# Design review of a minibinder against the KH-like domain of Der

The starting design is a 75-residue minibinder that sits with two helices and a strand against the KH-like domain of the GTPase Der from Cytophaga hutchinsonii. All structures and binding outcomes here are computed, and none comes from experiment.

Target sequence: KRIPTSELNDKILKEIDYNPPPATKQKYVKIKYVTQLPTKSPTFAFFCNLPQYVGESYSRFLEHKIRGYFDFEGVPISIVYRKK

Starting design: SLSFAERRRRYMRIMLELIREILAALRRQGATPTTIIDLEGDGEEEELTEEEEAREKAEAAMFADELYDEIAAAQ

The two are predicted to dock like this:
């Protein structure tokens, strides 16, 4: 299942704006954009300034939003972060 | 300083390397429905202007769709 990159960003970046990642050790994570990688298991790469500071609970939040918007319920997905 | 074609090649190289790293990590850890955090970046953190960020976002969307099509055709 492939999600057009513009739709992915339109839906998910708006959710991030609504509920931004929490500050950690006085550092502010900025998630700049997201892409879907062409892997057999659905994989979503988030490009952000400080990937080491994205917490596990926030990653679950992103996972739940992706599953809800794009019908991946019960499907294993992977979220990866790359420094940008 | 980089041309459009050079930025496209850099993006494709970076994404192919990321895919390879993810597949290697899954082989080491086994197949699980997990979140994989890749902290290794492609260089140092860069400060970008608002215009440069908008360009990167637009180009990433274009290049991601192109890469997806290329990989799907090879599969």
């Amino acid at each position: 299942k492939r999600i057009p990159t513009s739709e992915l960003n339109d839906k998910i970046l708006k959710e991030i704006d609504y509920n931004p990642p929490p500050a950690t050790k006085q550092k502010y994570v900025k998630i700049k954009y997201v892409t879907q990688l062409p892997t057999k298991s659905p994989t979503f790469a988030f490009f952000c300034n400080l990937p080491q500071y994205v917490g596990e609970s926030y990653s679950r939040f992103l996972e739940h939003k992706i599953r809800g918007y794009f019908d991946f319920e019960g499907v294993p997905i992977s979220i990866v972060y790359r420094k940008k | 300083s980089l041309s459009f074609a050079e930025r496209r090649r850099r993006y494709m190289r970076i994404m192919l390397e990321l895919i390879r790293e993810i597949l290697a990590a899954l082989r080491r850890q086994g197949a699980t429905p997990t979140t994989i955090i890749d902290l290794e970046g492609d260089g140092e953190e860069e400060e970008l202007t608002e215009e440069e960020e908008a360009r990167e976002k637009a180009e990433a969307a274009m290049f991601a769709d192109e890469l997806y099509d290329e990989i799907a055709a090879a599969q």

Helix 1 of the binder lays M15, L18, I19 and I22 across a largely hydrophobic face made of target L37, P38, F47, V80 and R82. The binder's strand extends the target's sheet through backbone hydrogen bonds to I79 and Y81. Helix 2 runs past target Y33, T35 and T5, then places D65, Y68 and D69 around target R2, with both aspartates forming salt bridges. Each round is compared with the parent sequence, meaning the best design up to that point.

Round 1. Predicted binding after I14F and D38V improves. On helix 1, I14 only grazes target R82, whereas F14 rests against F47, R82 and K84. On the strand, V38 lies against target P51 and Q52, and the backbone bond to target Y81 passes from binder position 38 to L39, suggesting a shift in register. Binder L18 and I19 lose target L37, while L18 gains F47. Both new side chains plausibly bury more nonpolar surface, but their effects cannot be separated. Both are carried forward.

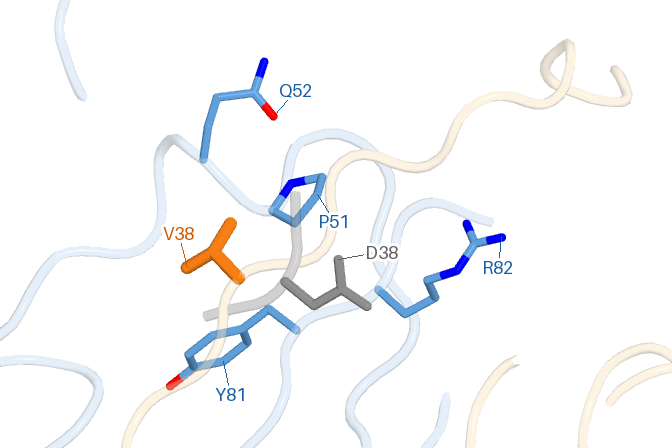
D38V, with the old side chain in gray, the new one in orange, and target P51, Q52, Y81 and R82 in blue. These views use one predicted model apiece and draw its polar contacts as dashes; the text follows the consensus of the predictions, so the two can differ.

Round 2. The pair L39E and Y68K is worth a look, because it severely impairs predicted binding. In the parent, binder L39 covers target V80 and R82 and pairs its backbone with Y81 and K83, while binder Y68 lies across target R2, Q36, L37 and P38. The variant cannot be placed reliably. Putting charges at these packing positions, including a lysine near target R2, is a likely cause. The parent stays.

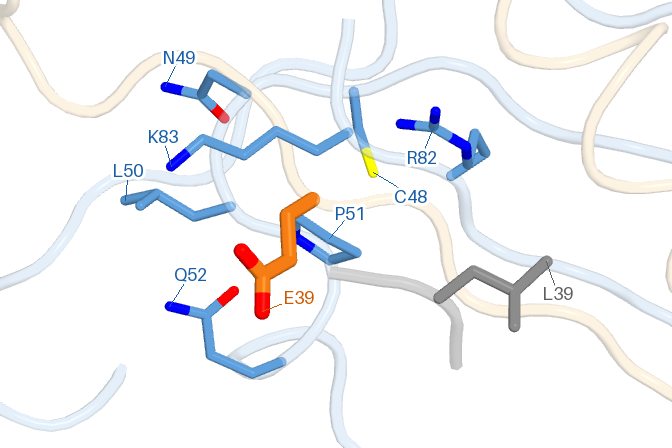
L39E, with the variant laid onto the parent's pose, near target C48, N49, L50, P51, Q52, R82 and K83.

Round 3. The variant with L39Y and A60I is predicted to bind about as strongly as the parent sequence. Binder Y39 keeps the leucine's contacts with target V80 and R82 and its backbone pairing, and I60 on helix 2 meets target Y33 as the alanine does. The extra bulk fits but finds no new partners. Neither substitution is kept.

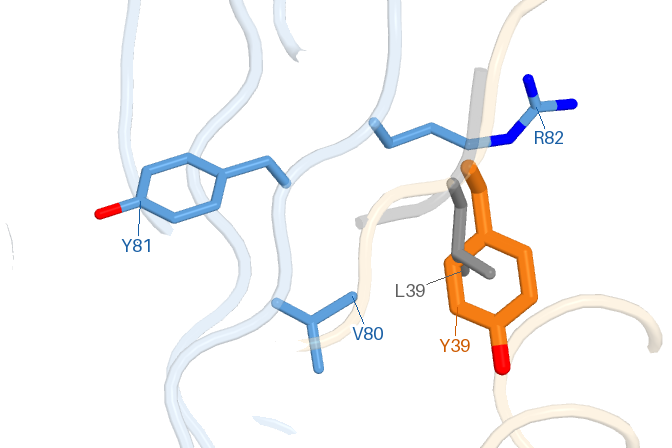
L39Y beside target V80, Y81 and R82.

Round 4. Should Y11F be made, recognition of the target is expected to improve. This helix 1 position is peripheral: the tyrosine brushes target T35, and the phenylalanine brushes Y33. Elsewhere, binder L18 regains target L37. Removing the hydroxyl may let the helix settle better, though such light contacts do not establish a cause. F11 joins the parent.

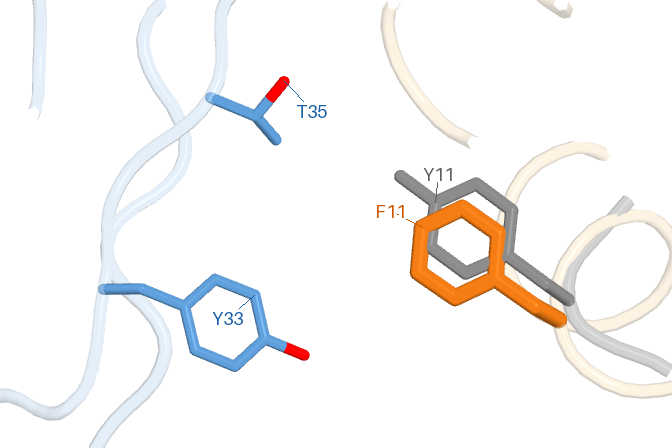
Y11F near target Y33 and T35.

Round 5. F11L likely makes a looser binder than the parent sequence, by prediction. A marginal contact with target Y33 gives way to an equally marginal one with K84, which explains little. Since phenylalanine outranks both tyrosine and leucine, the position may prefer a ring without a polar tip. F11 stays.

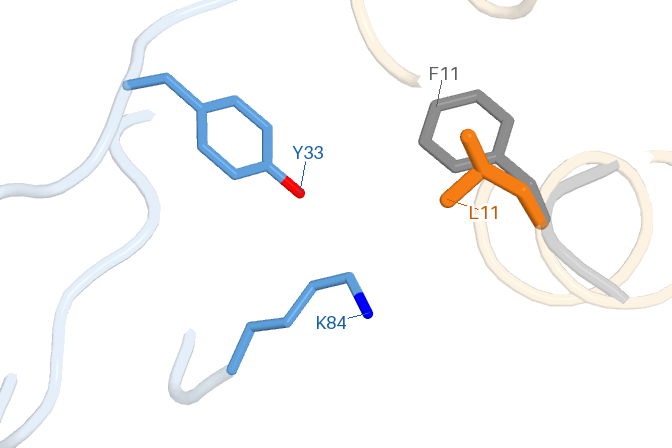
F11L near target Y33 and K84.

Round 6. Relative to the parent sequence, E40L with A61G makes a far poorer predicted binder. E40, in the loop after the binder's strand, lies against target Q52, and A61 on helix 2 meets target T5. The variant has no dependable placement. Leucine may suit the polar neighbor poorly, and glycine removes a packing methyl group and tends to destabilize helices, so either could be responsible. Both are dropped.

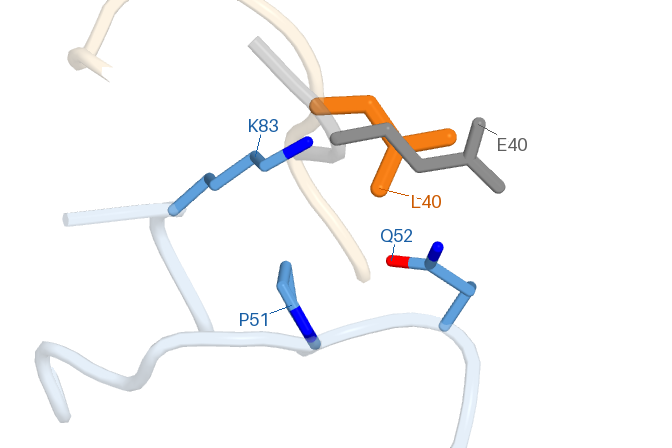
E40L near target P51, Q52 and K83.

Round 7. Modelled binding after I19L remains comparable. Binder I19 rests on target P38, while the leucine only skims L37, P38 and T39. One helical turn away, binder M15 gains target L37, which may offset the looser fit. The parent keeps I19.

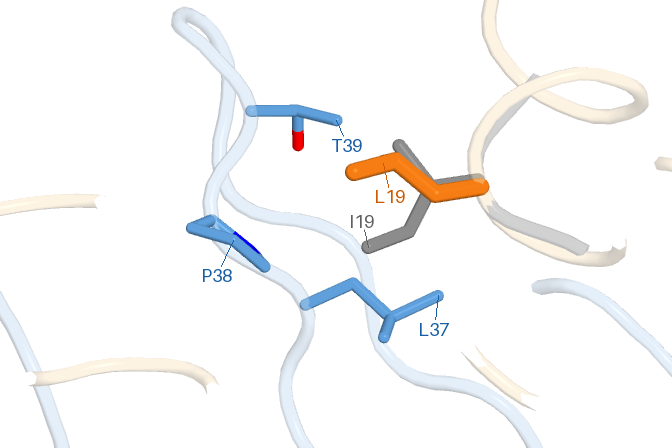
I19L beside target L37, P38 and T39.

Round 8. I22V merits attention, because it improves predicted binding. The helix 1 isoleucine touches target T43 and V80; valine keeps V80 and trades T43 for L37. Valine is also beta-branched but has one carbon fewer, and it may fit more comfortably between these aliphatic target side chains. V22 is carried forward.

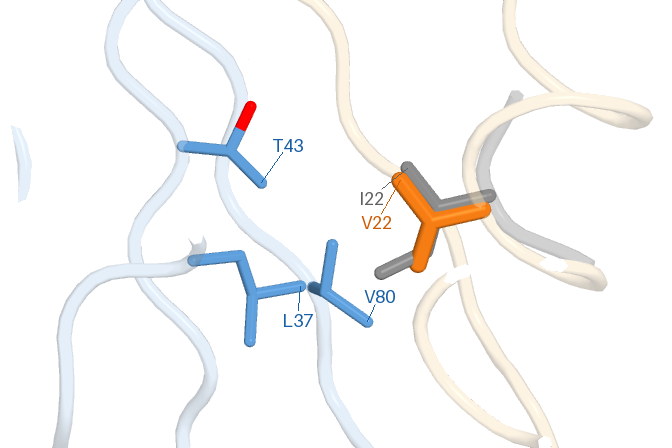
I22V among target L37, T43 and V80.

Round 9. The variant with L18F and Y68I is computed to bind less strongly than the parent sequence. Binder F18 adds target A45 and V80 to the leucine's L37, F47 and R82. Binder I68 keeps target R2 and P38 but loses Q36 and L37, and binder D65 loses a backbone hydrogen bond to R2. Reduced coverage by helix 2 may outweigh any gain on helix 1, or F18 may crowd its site. Neither is adopted.

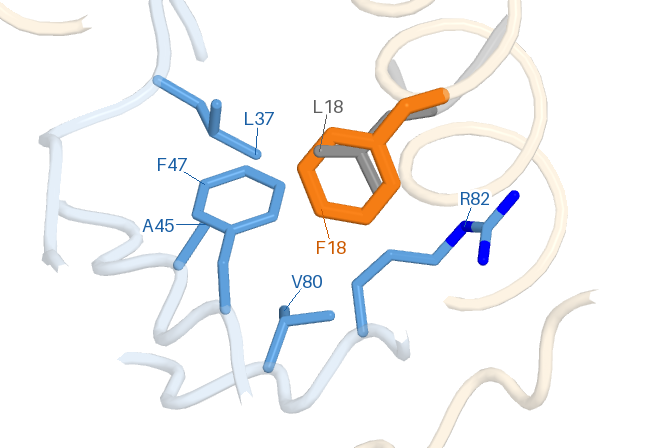
L18F among target L37, A45, F47, V80 and R82.

Round 10. Should L18R be made, predicted recognition deteriorates sharply. The arginine gives up the leucine's contacts with target L37 and F47 and brings its positive charge close to target R82. Binder F14 also loses target K84, and binder I36 trades target I79 for S59. Lost hydrophobic packing and charge repulsion together are the probable explanation. L18 stays.

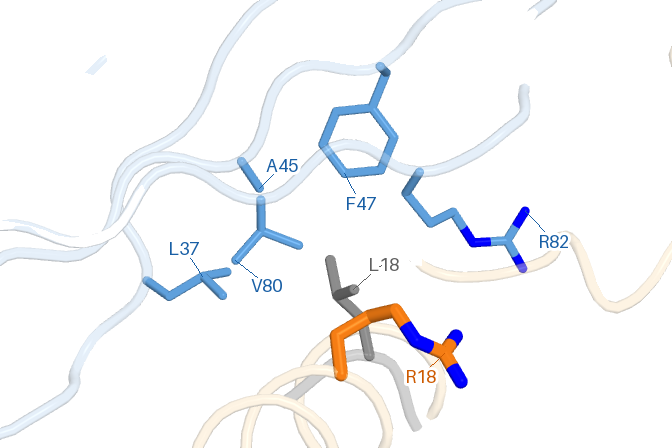
L18R among target L37, A45, F47, V80 and R82.

Round 11. V38Y with L39M is predicted to make the binder neither tighter nor looser. Binder Y38 reaches beyond target P51 to Q52 and Y81 and hydrogen-bonds to the backbone of V54. Binder M39 keeps the strand pairing but loses target V80, and binder I36 loses target I79. The gains and losses may cancel, and the parent is unchanged.

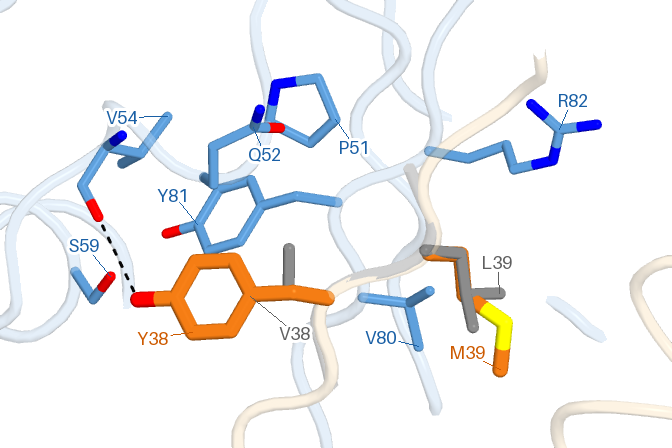
V38Y and L39M with target P51, Q52, V54, S59, V80, Y81 and R82.

Round 12. Relative to the parent sequence, M15L with L23E gives an equivalent predicted binder. On helix 1, L15 has a fainter contact with target F47 than the methionine, and E23 stays at the rim near target P38 and T39, where its charge can probably remain solvated. New contacts elsewhere, including a hydrogen bond from binder E56 to target Y33, bring no net gain. Neither substitution is retained.

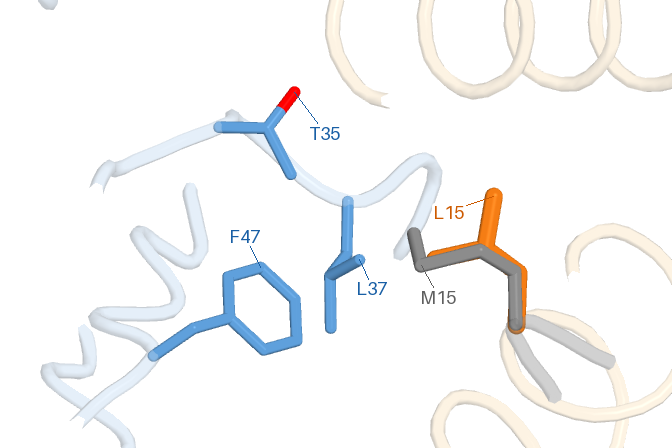
M15L near target T35, L37 and F47.

Round 13. Computed binding after I36L and E45D remains comparable. On the binder's strand, L36 keeps target I79 and exchanges Y81 for S59. In the loop, E45 only approaches target K32, N49 and K83, whereas D45 forms a salt bridge with K83. Exposed salt bridges often contribute little because water competes for both charges, which may apply here. The parent stands.

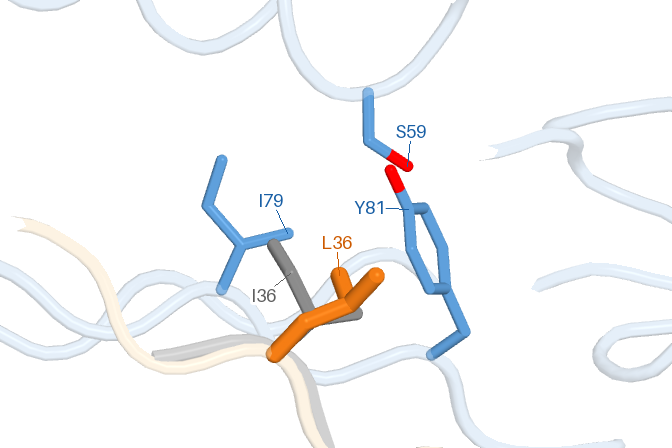
I36L beside target S59, I79 and Y81.

Round 14. The pair T35G and I71Y is worth noting, because it doesn't move predicted binding. Binder G35 keeps its backbone bond with target I79 but loses the bond with I77 and the contact with S78. Neighboring P33 and T34 also lose hydrogen bonds to the target. On helix 2, Y71 meets target P38 as the isoleucine does. Either this end of the strand tolerates fraying or something else, perhaps the tyrosine, compensates. Neither is kept.

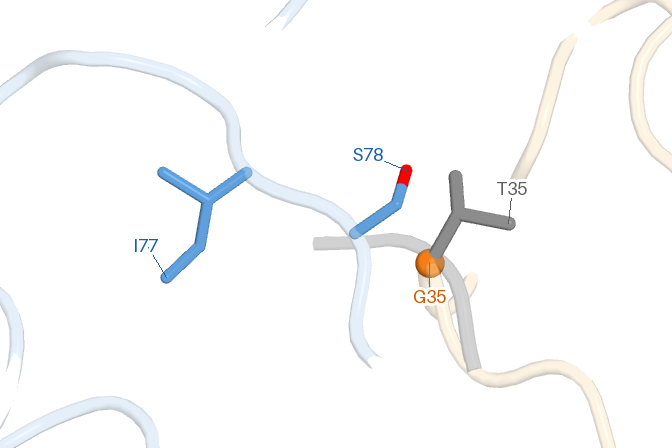
T35G beside target I77 and S78.

Round 15. The L23V variant is expected to bind about as strongly as the parent sequence. Both side chains only graze target T39 from helix 1, so there appears to be little to gain or lose, consistent with the glutamate tolerated there in round 12. L23 stays.

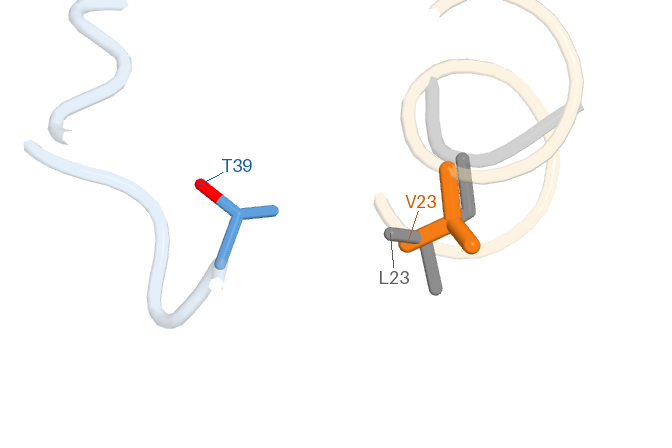
L23V near target T39.

Round 16. Should F11W and T35I be made, modelled recognition deteriorates greatly. In the parent, binder F11 lightly touches target Y33, while binder T35 pairs with target I77 and I79 and lies against S78. No reliable pose emerges for the variant, so the cause is uncertain. Tryptophan may be too large for position 11, or isoleucine may disturb the strand in a way glycine does not. Both are dropped.

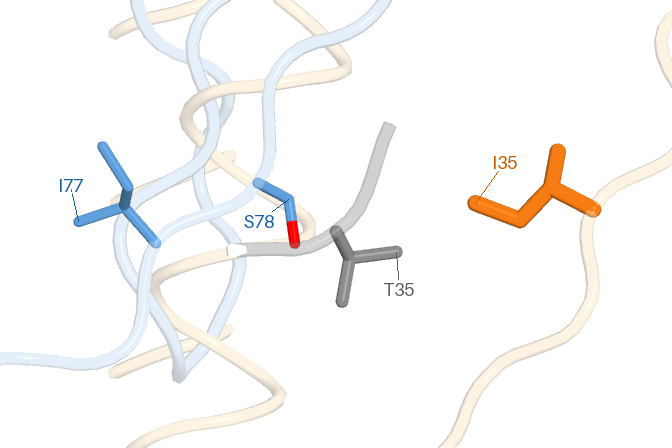
T35I, with the variant laid onto the parent's pose, beside target I77 and S78.

Round 17. E40I likely makes a much looser binder, according to the prediction. The pose shifts: in place of the glutamate's contact with target Q52, I40 forms backbone bonds with target F46 and C48 and leans on F47. Binder L18 loses target F47, V22 loses L37, and P33 loses its bond to R67. Together with round 6, this suggests that a hydrophobic side chain at position 40 disfavors the parent's arrangement. E40 stays.

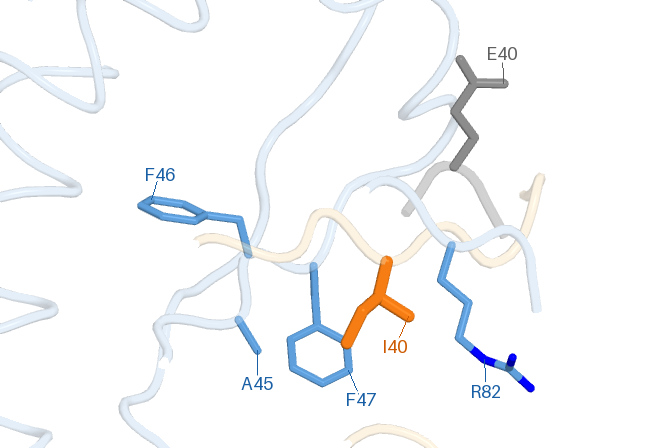
E40I, with the parent binder laid onto the new pose, near target A45, F46, F47 and R82.

Round 18. Relative to the parent sequence, P33R with E45L makes a better predicted binder. These positions lie in the loops on either side of the binder's strand. R33 preserves the backbone bonds to target R67 and I77, lies along R67 and adds a salt bridge with target E73, which may offset the repulsion between the arginines. L45 replaces the glutamate's glancing contacts by resting against target K83 and K84, probably on their aliphatic stems. Neither substitution is tested alone, and both are carried forward.

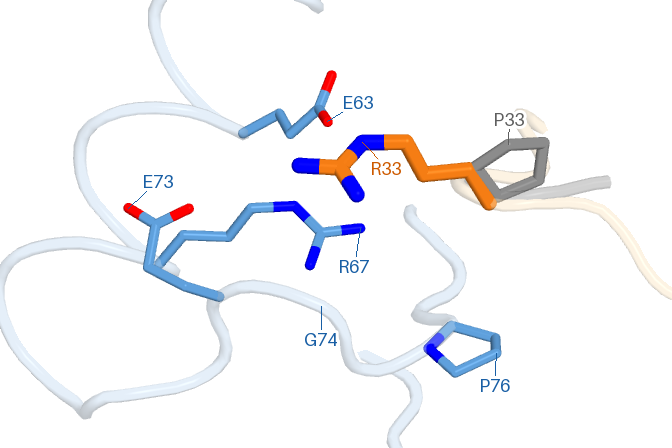
P33R with target E63, R67, E73, G74 and P76.

The best design of the series is the round 18 variant, which carries Y11F, I14F, I22V, P33R, D38V and E45L and is predicted to bind far better than the start.

Final design: SLSFAERRRRFMRFMLELIREVLAALRRQGATRTTIIVLEGDGELEELTEEEEAREKAEAAMFADELYDEIAAAQ

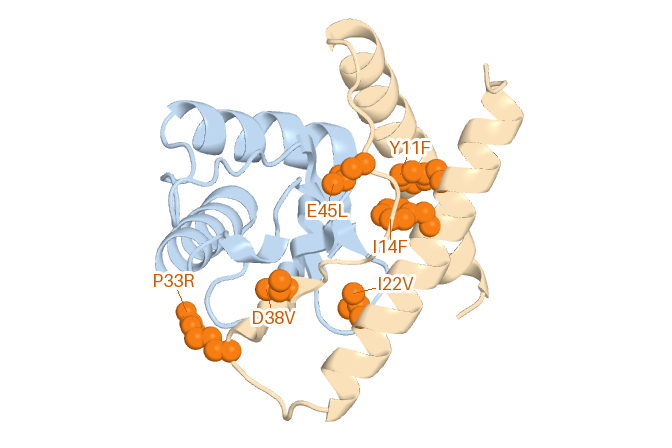
The whole final complex, with the target in pale blue, the binder in pale orange, and side chains that differ from the start as orange spheres.

For this target, the predictions favor a hydrophobic helix over L37, F47 and V80, with leucine at binder position 18, a compact valine at 22, and phenylalanine at 11. They favor a strand whose positions 35, 37 and 39 pair with the target's edge from I77 to K83, with an uncharged, fairly large side chain at 39. The combination of an aromatic ring at 14 and a nonpolar residue at 38 ranks well, as does arginine at 33, facing target E73, together with leucine at 45. On helix 2, the best model retains acidic D65 and D69 at target R2 and the broad Y68 ring over target Q36 to P38.

Binder positions 15, 19, 23, 36, 60 and 71 appear to accept the substitutions tried, with no predicted gain. The clearest things to avoid are a positive charge at 18, beside target R82, and a hydrophobic replacement for E40; leucine at 11 carries a smaller predicted cost. Glutamate at 39, glycine at 61, tryptophan at 11, isoleucine at 35, phenylalanine at 18 and loss of the ring at 68 also call for caution, though each is disfavored only as part of a pair.